The starting design was an antibody Fv modelled against a DUF4097 domain-containing protein from Sulfurisphaera. Residues are numbered sequentially along each chain, not by an antibody scheme.

Target: MSIYLNDINGNVMLINTNTSVIKLNSVNGNIKAEDFYFFHGLIKTLNGNIELKNAIGNYLKASTTNGNIFMIVNKYFNLTYYLNTRNGDIEITALPSIRIVTYSGVTHPPPVIHVNTTNGNVDVNTI

Starting design: VH: QVQLVQSGAEVKKPGSSVKVSCKASGYNFTRRLSHWVRQAPGQGLEWMGWIRASEDETQYNEKFKGRVTITADKSTSTAYMELSSLRSEDTAVYYCARLGSKGSYWGQGTTVTVSS VL: DIQMTQSPSSLSASVGDRVTITCKASQNVDKFLAWYQQKPGKAPKSLISSGSNLQSGVPSRFSGSGSGTDFTLTISSLQPEDFATYFCQQILYPPYTFGQGTKVEIK

The two are predicted to dock like this:
Amino acid sequence: MSIYLNDINGNVMLINTNTSVIKLNSVNGNIKAEDFYFFHGLIKTLNGNIELKNAIGNYLKASTTNGNIFMIVNKYFNLTYYLNTRNGDIEITALPSIRIVTYSGVTHPPPVIHVNTTNGNVDVNTI
Amino acid sequence: QVQLVQSGAEVKKPGSSVKVSCKASGYNFTRRLSHWVRQAPGQGLEWMGWIRASEDETQYNEKFKGRVTITADKSTSTAYMELSSLRSEDTAVYYCARLGSKGSYWGQGTTVTVSS
Amino acid sequence: DIQMTQSPSSLSASVGDRVTITCKASQNVDKFLAWYQQKPGKAPKSLISSGSNLQSGVPSRFSGSGSGTDFTLTISSLQPEDFATYFCQQILYPPYTFGQGTKVEIK
């Protein structure tokens, strides 16, 4: 089962979902996904914020250009989190059991979550 | 321009409490962590905790848990650190800071002297 | 807790010397490492962020390198104003620990 949502100015919200494929797109809206399961996910906006809470799956890519990305991670699910911002800050309050990597030359196999913004911050917390 | 301006020096007796303020400007105070760090005379730097004002969420260094309370006032963009049950070894300069992967900004420091 | 160990704890050098200070983390901190300069009576000043990014207004004689667990701060040609104590800090996992510091003295 797949969920595809596209919007221009509206906010997009997923709560308590279990799907194989997720694609969420906006231009100016915020995207919030909470308590969600996936095999493959793509989440994109341009001028909105992205909030991810308790994401569990194999592969996710989340990107914005002019917004912030906030994550609350599940400390009991073993994922590698790739964090990148060009002009913002990365703040990490997640526990040491959570593997966090910047985009270096080293890659880790799935399960992975990639987050990227250009002009916003990336914040990572633990549940 | 990012600025962190702290309250003035304090002299305290053992067993009392101190509350240090840190007024932030030049950035979105509620969305950034406000950190507190102290430095005893002639010693290194010691991280005490942080607050995220937007969620009123805190985390403390276990060494100070039970004695430190960090709060924030979003309307004045001001963070506070209160340390209770003061001891002579709490004599230090207390700093607020905004830490980040692109760099950090520090307050000027607040000297707290604990003596009988 | 992640232990940050600096070497050396102090050094004496002449103006013009190349100075190297190391910082070792007890576990991988990726590139989430900052270097600070602190002069007596002053707050720490940010020199290097993310292991190697030179901060605005910091002279180009300062450089940082490394990732993971081993990091180096280099002053290519020591100047009289570089008299200070230097600290590293990891900012990946709380508690956000500092190295014990390296005091740089001019001969």

Both chains gathered around the target's strand from Asp89 to Thr93. Heavy Arg32 formed salt bridges with the target's Asp89, Glu91 and Asp123, while heavy Ser101 and Lys102 hydrogen-bonded to Asp89 through their backbones. Light Phe32 and Leu92 covered a hydrophobic patch made of the target's Ile90, Ile92 and Ile100, and light Tyr93 lay against its Leu95 and Pro96. All structures and outcomes here are computational: each variant was judged against the current lead from a predicted complex, and nothing was measured in an assay.

Light P94V, in CDR-L3, left computed binding about the same. Proline had rested on the target's Thr93, whereas valine only grazed Thr93, Ala94 and Pro96. Light Tyr93 gained contact with Ala94, and heavy Ser101 a backbone hydrogen bond to the target's Ile90. The proline ring seemed dispensable, but the mutation was not kept.

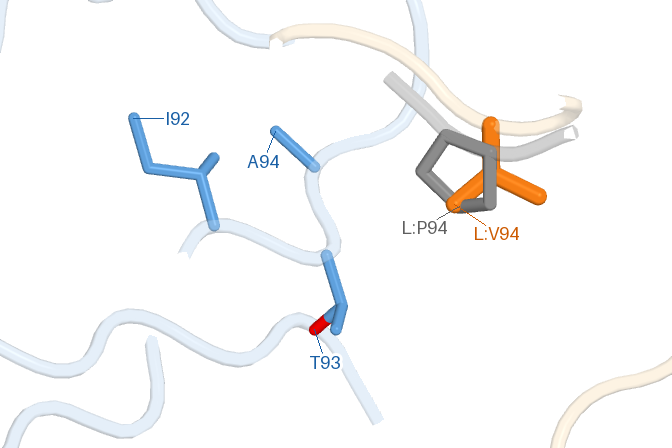
Light P94V beside the target's Ile92, Thr93 and Ala94, with the old side chain gray, the new one orange and target residues blue. Each close-up shows one of several predicted models, with close polar atoms joined by dashes; the description keeps to bonds found in a majority of the models.

Heavy L33N, heavy G103N and light Y93E together scored far below the starting design. No reliable binding pose emerged. Heavy Leu33 had lain against the target's Glu91, heavy Gly103 had brushed Asp89, and light Tyr93 had covered Leu95 and Pro96. A charged glutamate would suit that nonpolar loop poorly, though any of the three mutations could have been responsible.

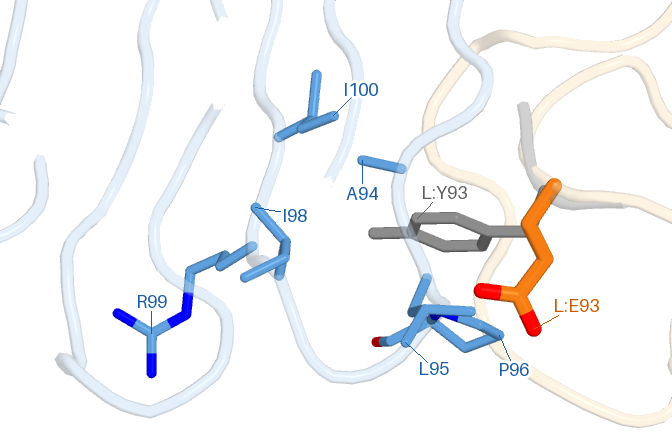
Light Y93E, laid onto the earlier design's pose, near the target's Leu95, Pro96 and Ile98.

With heavy R52L, light Y93F and light Y96S, predicted affinity was far lower, and the model could not place the antibody with confidence. Each original side chain had offered a hydrogen bond: heavy Arg52 to the target's Asn125, light Tyr93 to the backbone of Ile98, and light Tyr96 to that of Ile92. Leucine and phenylalanine lack the polar groups, and serine is much shorter than tyrosine, so the losses may have compounded.

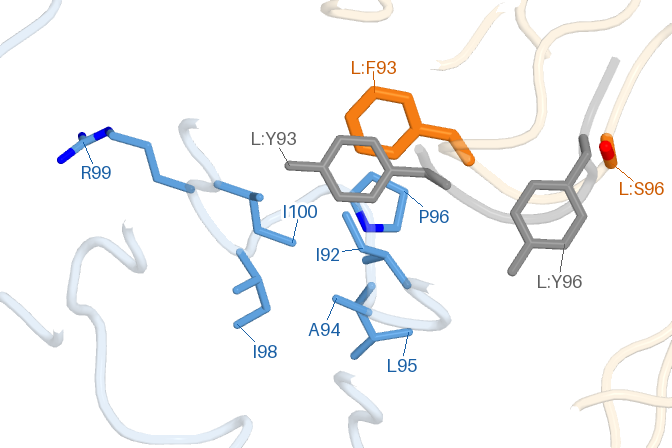
Light Y93F and Y96S near the target's Ile92, Leu95, Pro96 and Ile98.

Light I91F, in CDR-L3, underperformed in silico. Isoleucine had only skimmed the target's Ile92, and phenylalanine did no more than skim Ile90. Heavy Lys102 gained contact with the target's Asn87, but light Pro94 came away from Thr93. The larger ring found no real packing and may have disturbed its loop.

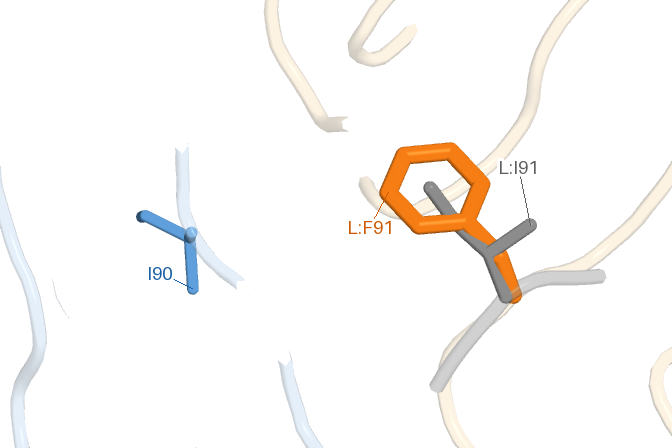
Light I91F beside the target's Ile90.

Computed binding also went down with light F32H, in CDR-L1. Histidine kept phenylalanine's contacts with the target's Ile90, Ile92 and Thr102 and added a hydrogen bond to Thr102. However, light Asp30 lost contact with Val101, light Leu92 lost Ile100, and heavy Leu33 lost its backbone hydrogen bond to Glu91. A more polar ring was probably a poorer partner for the isoleucines, despite the new bond.

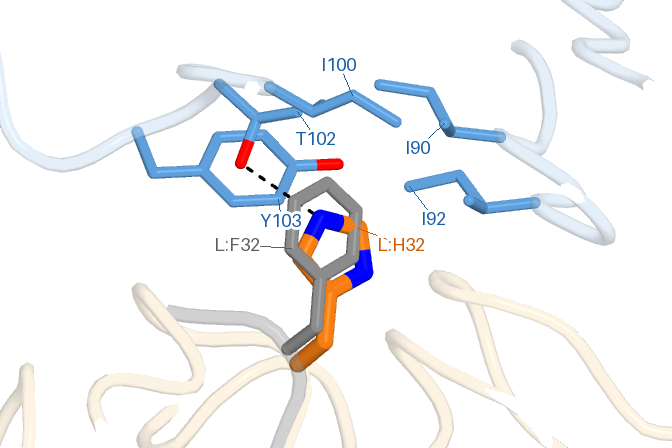
Light F32H among the target's Ile90, Ile92, Ile100 and Thr102.

Heavy E55K, in CDR-H2, raised predicted affinity and became the current lead. Glutamate had made no lasting contact, and lysine only brushed the target's Phe70 and Ile72. Light Phe32 gained Ile100, while light Pro94 slipped off Thr93. These small shifts hardly explain the gain. Charge is a plausible reason, since the mutation replaced an acid with a base near the target's Glu51.

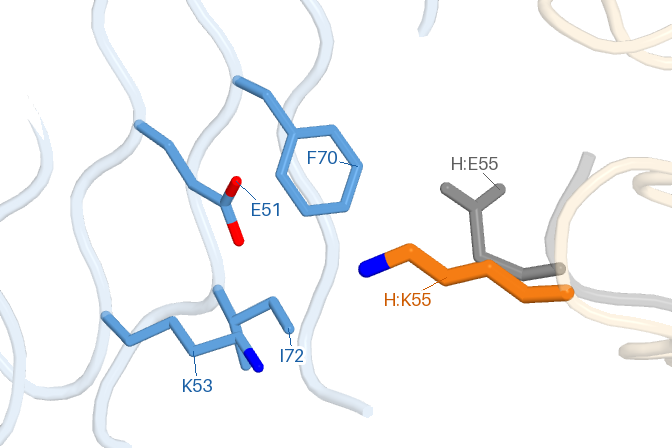
Heavy E55K near the target's Glu51, Lys53, Phe70 and Ile72.

The modelled interface deteriorated sharply with light I91G. In the current lead this isoleucine had no steady contact with the target, and glycine merely grazed Ile92, while light Phe32 lost its contact with Ile100. The contacts alone do not account for so large a drop. Since both phenylalanine and glycine did worse, isoleucine may have been the right size to support the surrounding loops.

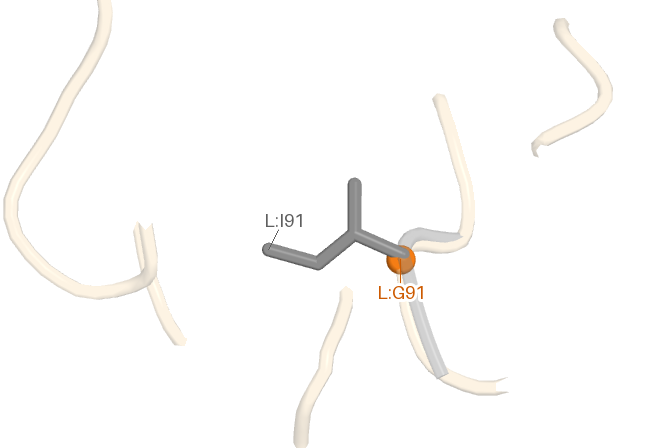
Light I91G, with no target residue close enough to be drawn.

Heavy R32N, heavy K102N and light Y93L sent computed binding far down and left no dependable pose. Heavy Arg32 had formed salt bridges with the target's Asp89 and Glu91. Heavy Lys102 had hydrogen-bonded to Arg86 and Asp89, and light Tyr93 to Ile98. Removing positive charges from beside the acidic patch was a likely cost, but it could not be separated from the loss of the tyrosine.

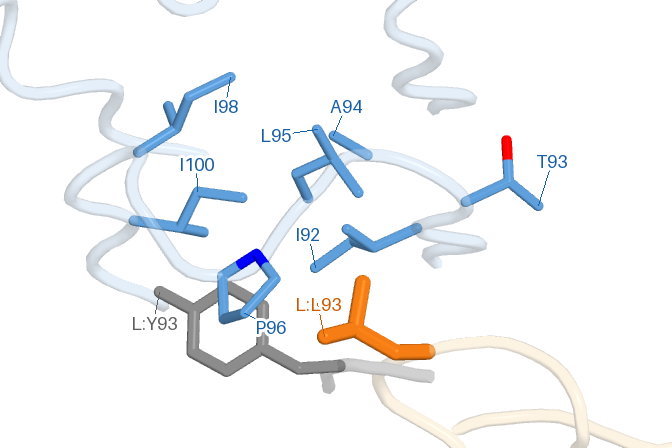
Light Y93L near the target's Leu95, Pro96 and Ile98.

A variant combining heavy R52Y, heavy L99P and light D30E scored far below the current lead, again without a trustworthy pose. Heavy Arg52 had paired with the target's Asp123 and Asn125, heavy Leu99 had just reached Glu91, and light Asp30 had hydrogen-bonded to both the side chain and backbone of Thr102. Tyrosine cannot form the salt bridge, proline restricts the backbone, and glutamate could overshoot Thr102. Which mattered most was unresolved.

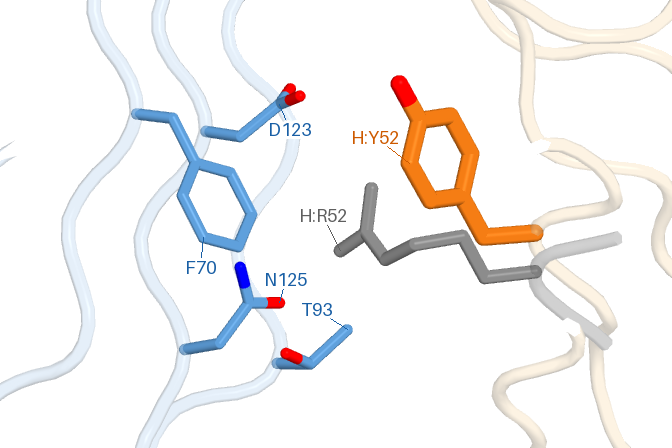
Heavy R52Y, laid onto the earlier design's pose, near the target's Phe70, Asp123 and Asn125.

Heavy R32H, in CDR-H1, made predicted affinity far lower on its own. Arginine's salt bridges and packing with the target's Asp89 and Glu91 gave way to faint contact with those residues and Asn121. Histidine is shorter and mostly uncharged at neutral pH, so this acidic pair appeared to need a long, positive side chain.

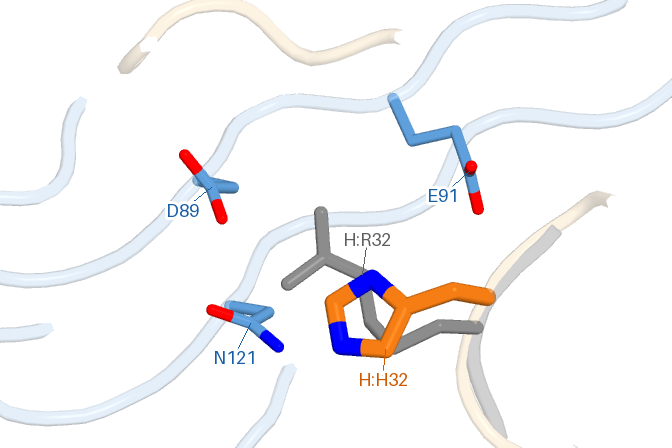
Heavy R32H facing the target's Asp89, Glu91 and Asn121.

Light F32Y underperformed the current lead in silico. Phenylalanine had spanned the target's Ile90, Ile92, Ile100 and Thr102, but tyrosine held only Ile90 and Ile92. Light Pro94 regained Thr93, evidently too little to compensate. Together with the histidine result, this suggested that the patch preferred a ring without polar atoms.

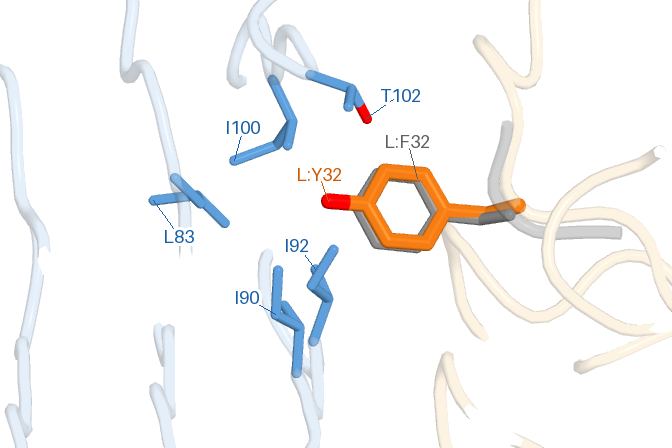
Light F32Y among the target's Ile90, Ile92, Ile100 and Thr102.

With heavy E57L, heavy L99I and light P94V, the modelled interface improved, and all three joined Lys55 in the current lead. Heavy Leu57 settled on the target's Ile127, where glutamate had made no steady contact. Heavy Ile99, like the leucine before it, only grazed Glu91. Light Val94 rested on Thr93 and formed a backbone hydrogen bond with Ala94, plausibly using the amide hydrogen that proline lacks.

Nearby, heavy Trp50 gained contact with the target's Asn125, and heavy Arg52 with Phe70 and Asp123. Heavy Arg98 lost its salt bridge to Asp89, and light Phe32 lost Ile100. P94V alone had been neutral in the starting design, and no single mutation could be credited here.

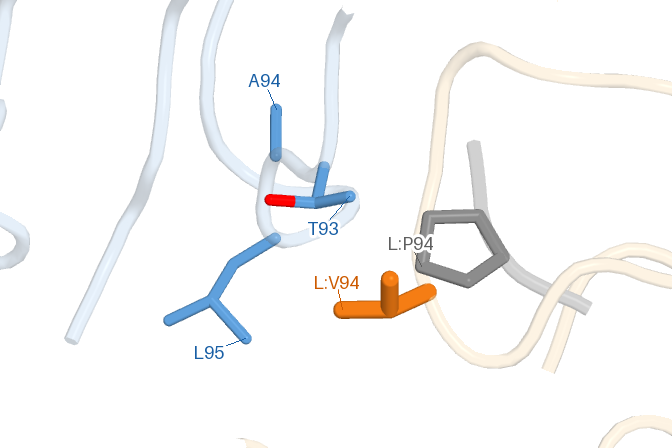
Light P94V beside the target's Thr93, Ala94 and Leu95.

Heavy W50Q, S101W and K102R scored below this new lead. Tryptophan at heavy 50 had covered the target's Thr93, Asn125 and Ile127, while glutamine engaged only Thr93, adding a hydrogen bond there. Heavy Trp101 kept the backbone bonds to Asp89 and Ile90 and reached Thr102, but gave up serine's side-chain hydrogen bonds. Heavy Arg102 bonded to the backbone of Arg86 and Gly88 in place of Asn87. Heavy Arg52 gained a salt bridge to Glu91, and heavy Gln59 lost its bond to Thr126. The new contacts apparently did not repay the losses, though the cause was not isolated.

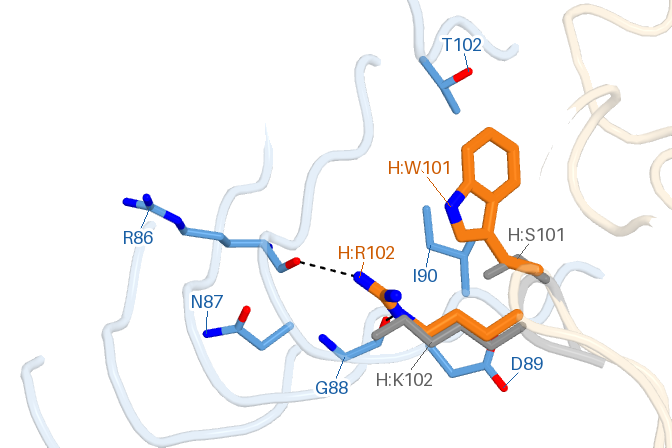
Heavy K102R and S101W near the target's Arg86, Asn87, Gly88, Asp89 and Ile90.

Light K31R, in CDR-L1, left predicted affinity essentially unchanged and was not adopted. Lysine had been at the edge of contact with the target's Thr102, and arginine hydrogen-bonded to it. A bond at the rim competes with water, which may explain why it brought no clear benefit.

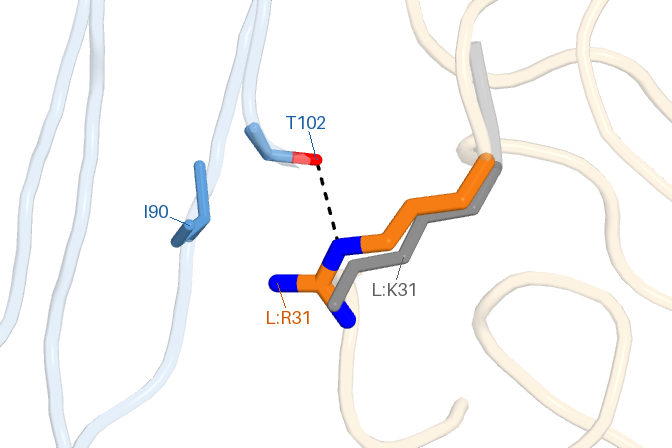
Light K31R near the target's Ile90 and Thr102.

Heavy L57M scored level with the current lead, so leucine stayed. Methionine kept the contact with the target's Ile127 and extended to Ile72 and Asn125, while heavy Gln59 lost its hydrogen bond to the backbone of Thr126. Either hydrophobic side chain seemed to serve here.

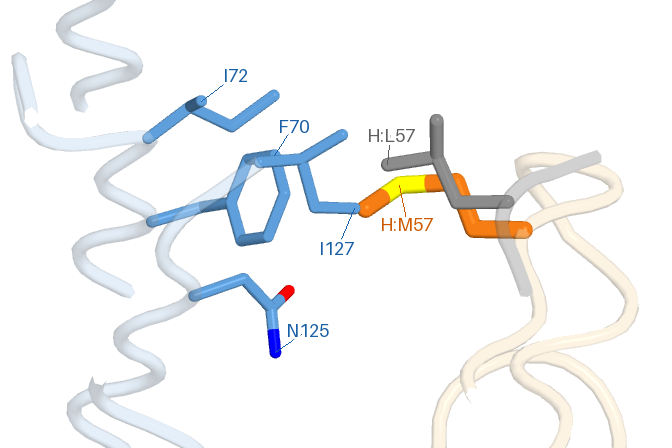
Heavy L57M near the target's Phe70, Ile72, Asn125 and Ile127.

Computed binding held steady with light L92M, which was also left out. Methionine reproduced leucine's packing on the target's Ile92 and Ile100 and its backbone hydrogen bond with Ala94. Heavy Leu33 lost packing against Glu91, and heavy Arg52 its bond to Asn125, without an evident net cost.

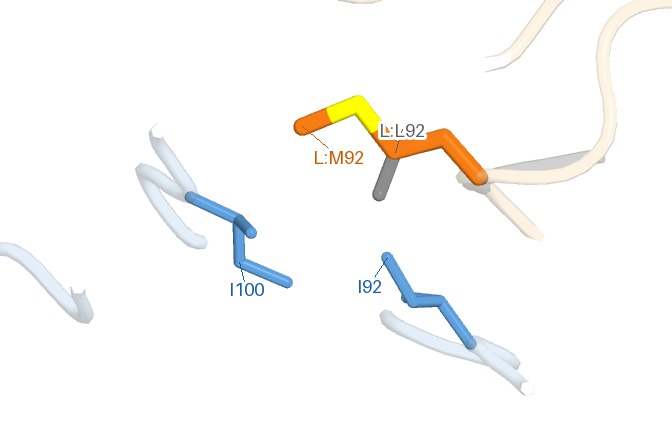
Light L92M against the target's Ile92 and Ile100.

Heavy R98Y, light L92M and light Y93V together fell far below the current lead in silico. Heavy Tyr98 hydrogen-bonded to the target's Asp89, which arginine had only brushed, and light Met92 again kept leucine's contacts. Light Val93 still touched Leu95 and Pro96 but lost Ala94 and the hydrogen bond to Ile98. Heavy Arg32 lost packing on Asp89 and gained a salt bridge to Asp123, while heavy Arg52 gained one to Glu91. Since L92M alone was neutral, suspicion fell on R98Y, Y93V or the combination.

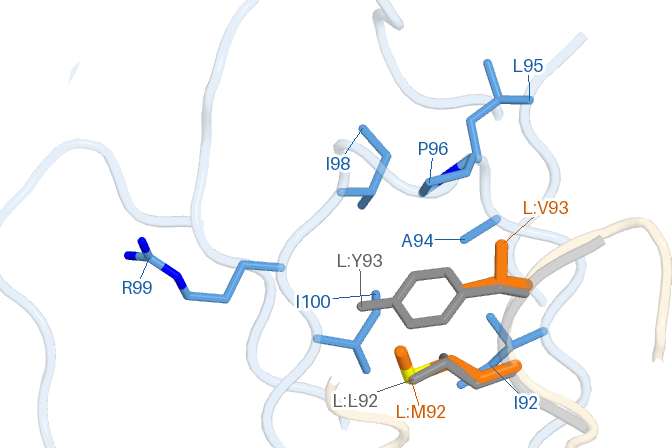
Light Y93V and L92M near the target's Ile92, Leu95, Pro96, Ile98 and Ile100.

The best design overall carried heavy E55K, E57L and L99I with light P94V, and its predicted affinity was far higher than that of the start.

Final design: VH: QVQLVQSGAEVKKPGSSVKVSCKASGYNFTRRLSHWVRQAPGQGLEWMGWIRASKDLTQYNEKFKGRVTITADKSTSTAYMELSSLRSEDTAVYYCARIGSKGSYWGQGTTVTVSS VL: DIQMTQSPSSLSASVGDRVTITCKASQNVDKFLAWYQQKPGKAPKSLISSGSNLQSGVPSRFSGSGSGTDFTLTISSLQPEDFATYFCQQILYVPYTFGQGTKVEIK

In its confidently modelled interface, heavy Lys55 formed a salt bridge with the target's Glu51 and lay against Phe70, consistent with the charge explanation for that mutation.

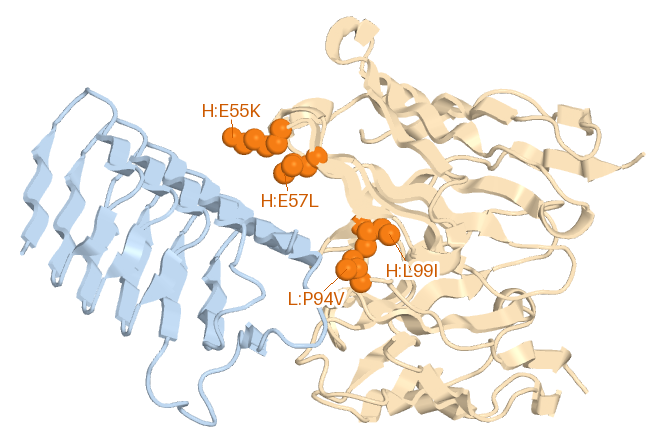
The final complex, with the target pale blue, the binder pale orange and the side chains that differ from the start as orange spheres.

For this target, the predictions favored positive side chains facing its acids: arginine at heavy 32 for Asp89 and Glu91, lysine at heavy 55 for Glu51 and, less certainly, arginine at heavy 52 for Asp123. They favored nonpolar cover for its isoleucines, with phenylalanine at light 32, leucine or methionine at light 92, and either of those at heavy 57. The best model also bonded to exposed target backbone through heavy Ser101 and light Tyr93, Val94 and Tyr96.

The predictions argued against histidine at heavy 32, polar rings at light 32, and swapping light Ile91 for something much larger or smaller. Every variant that replaced light Tyr93 scored far lower, though always alongside other mutations, so keeping it was the cautious choice. An added hydrogen bond was no guarantee of higher computed binding, especially when existing packing was lost with it.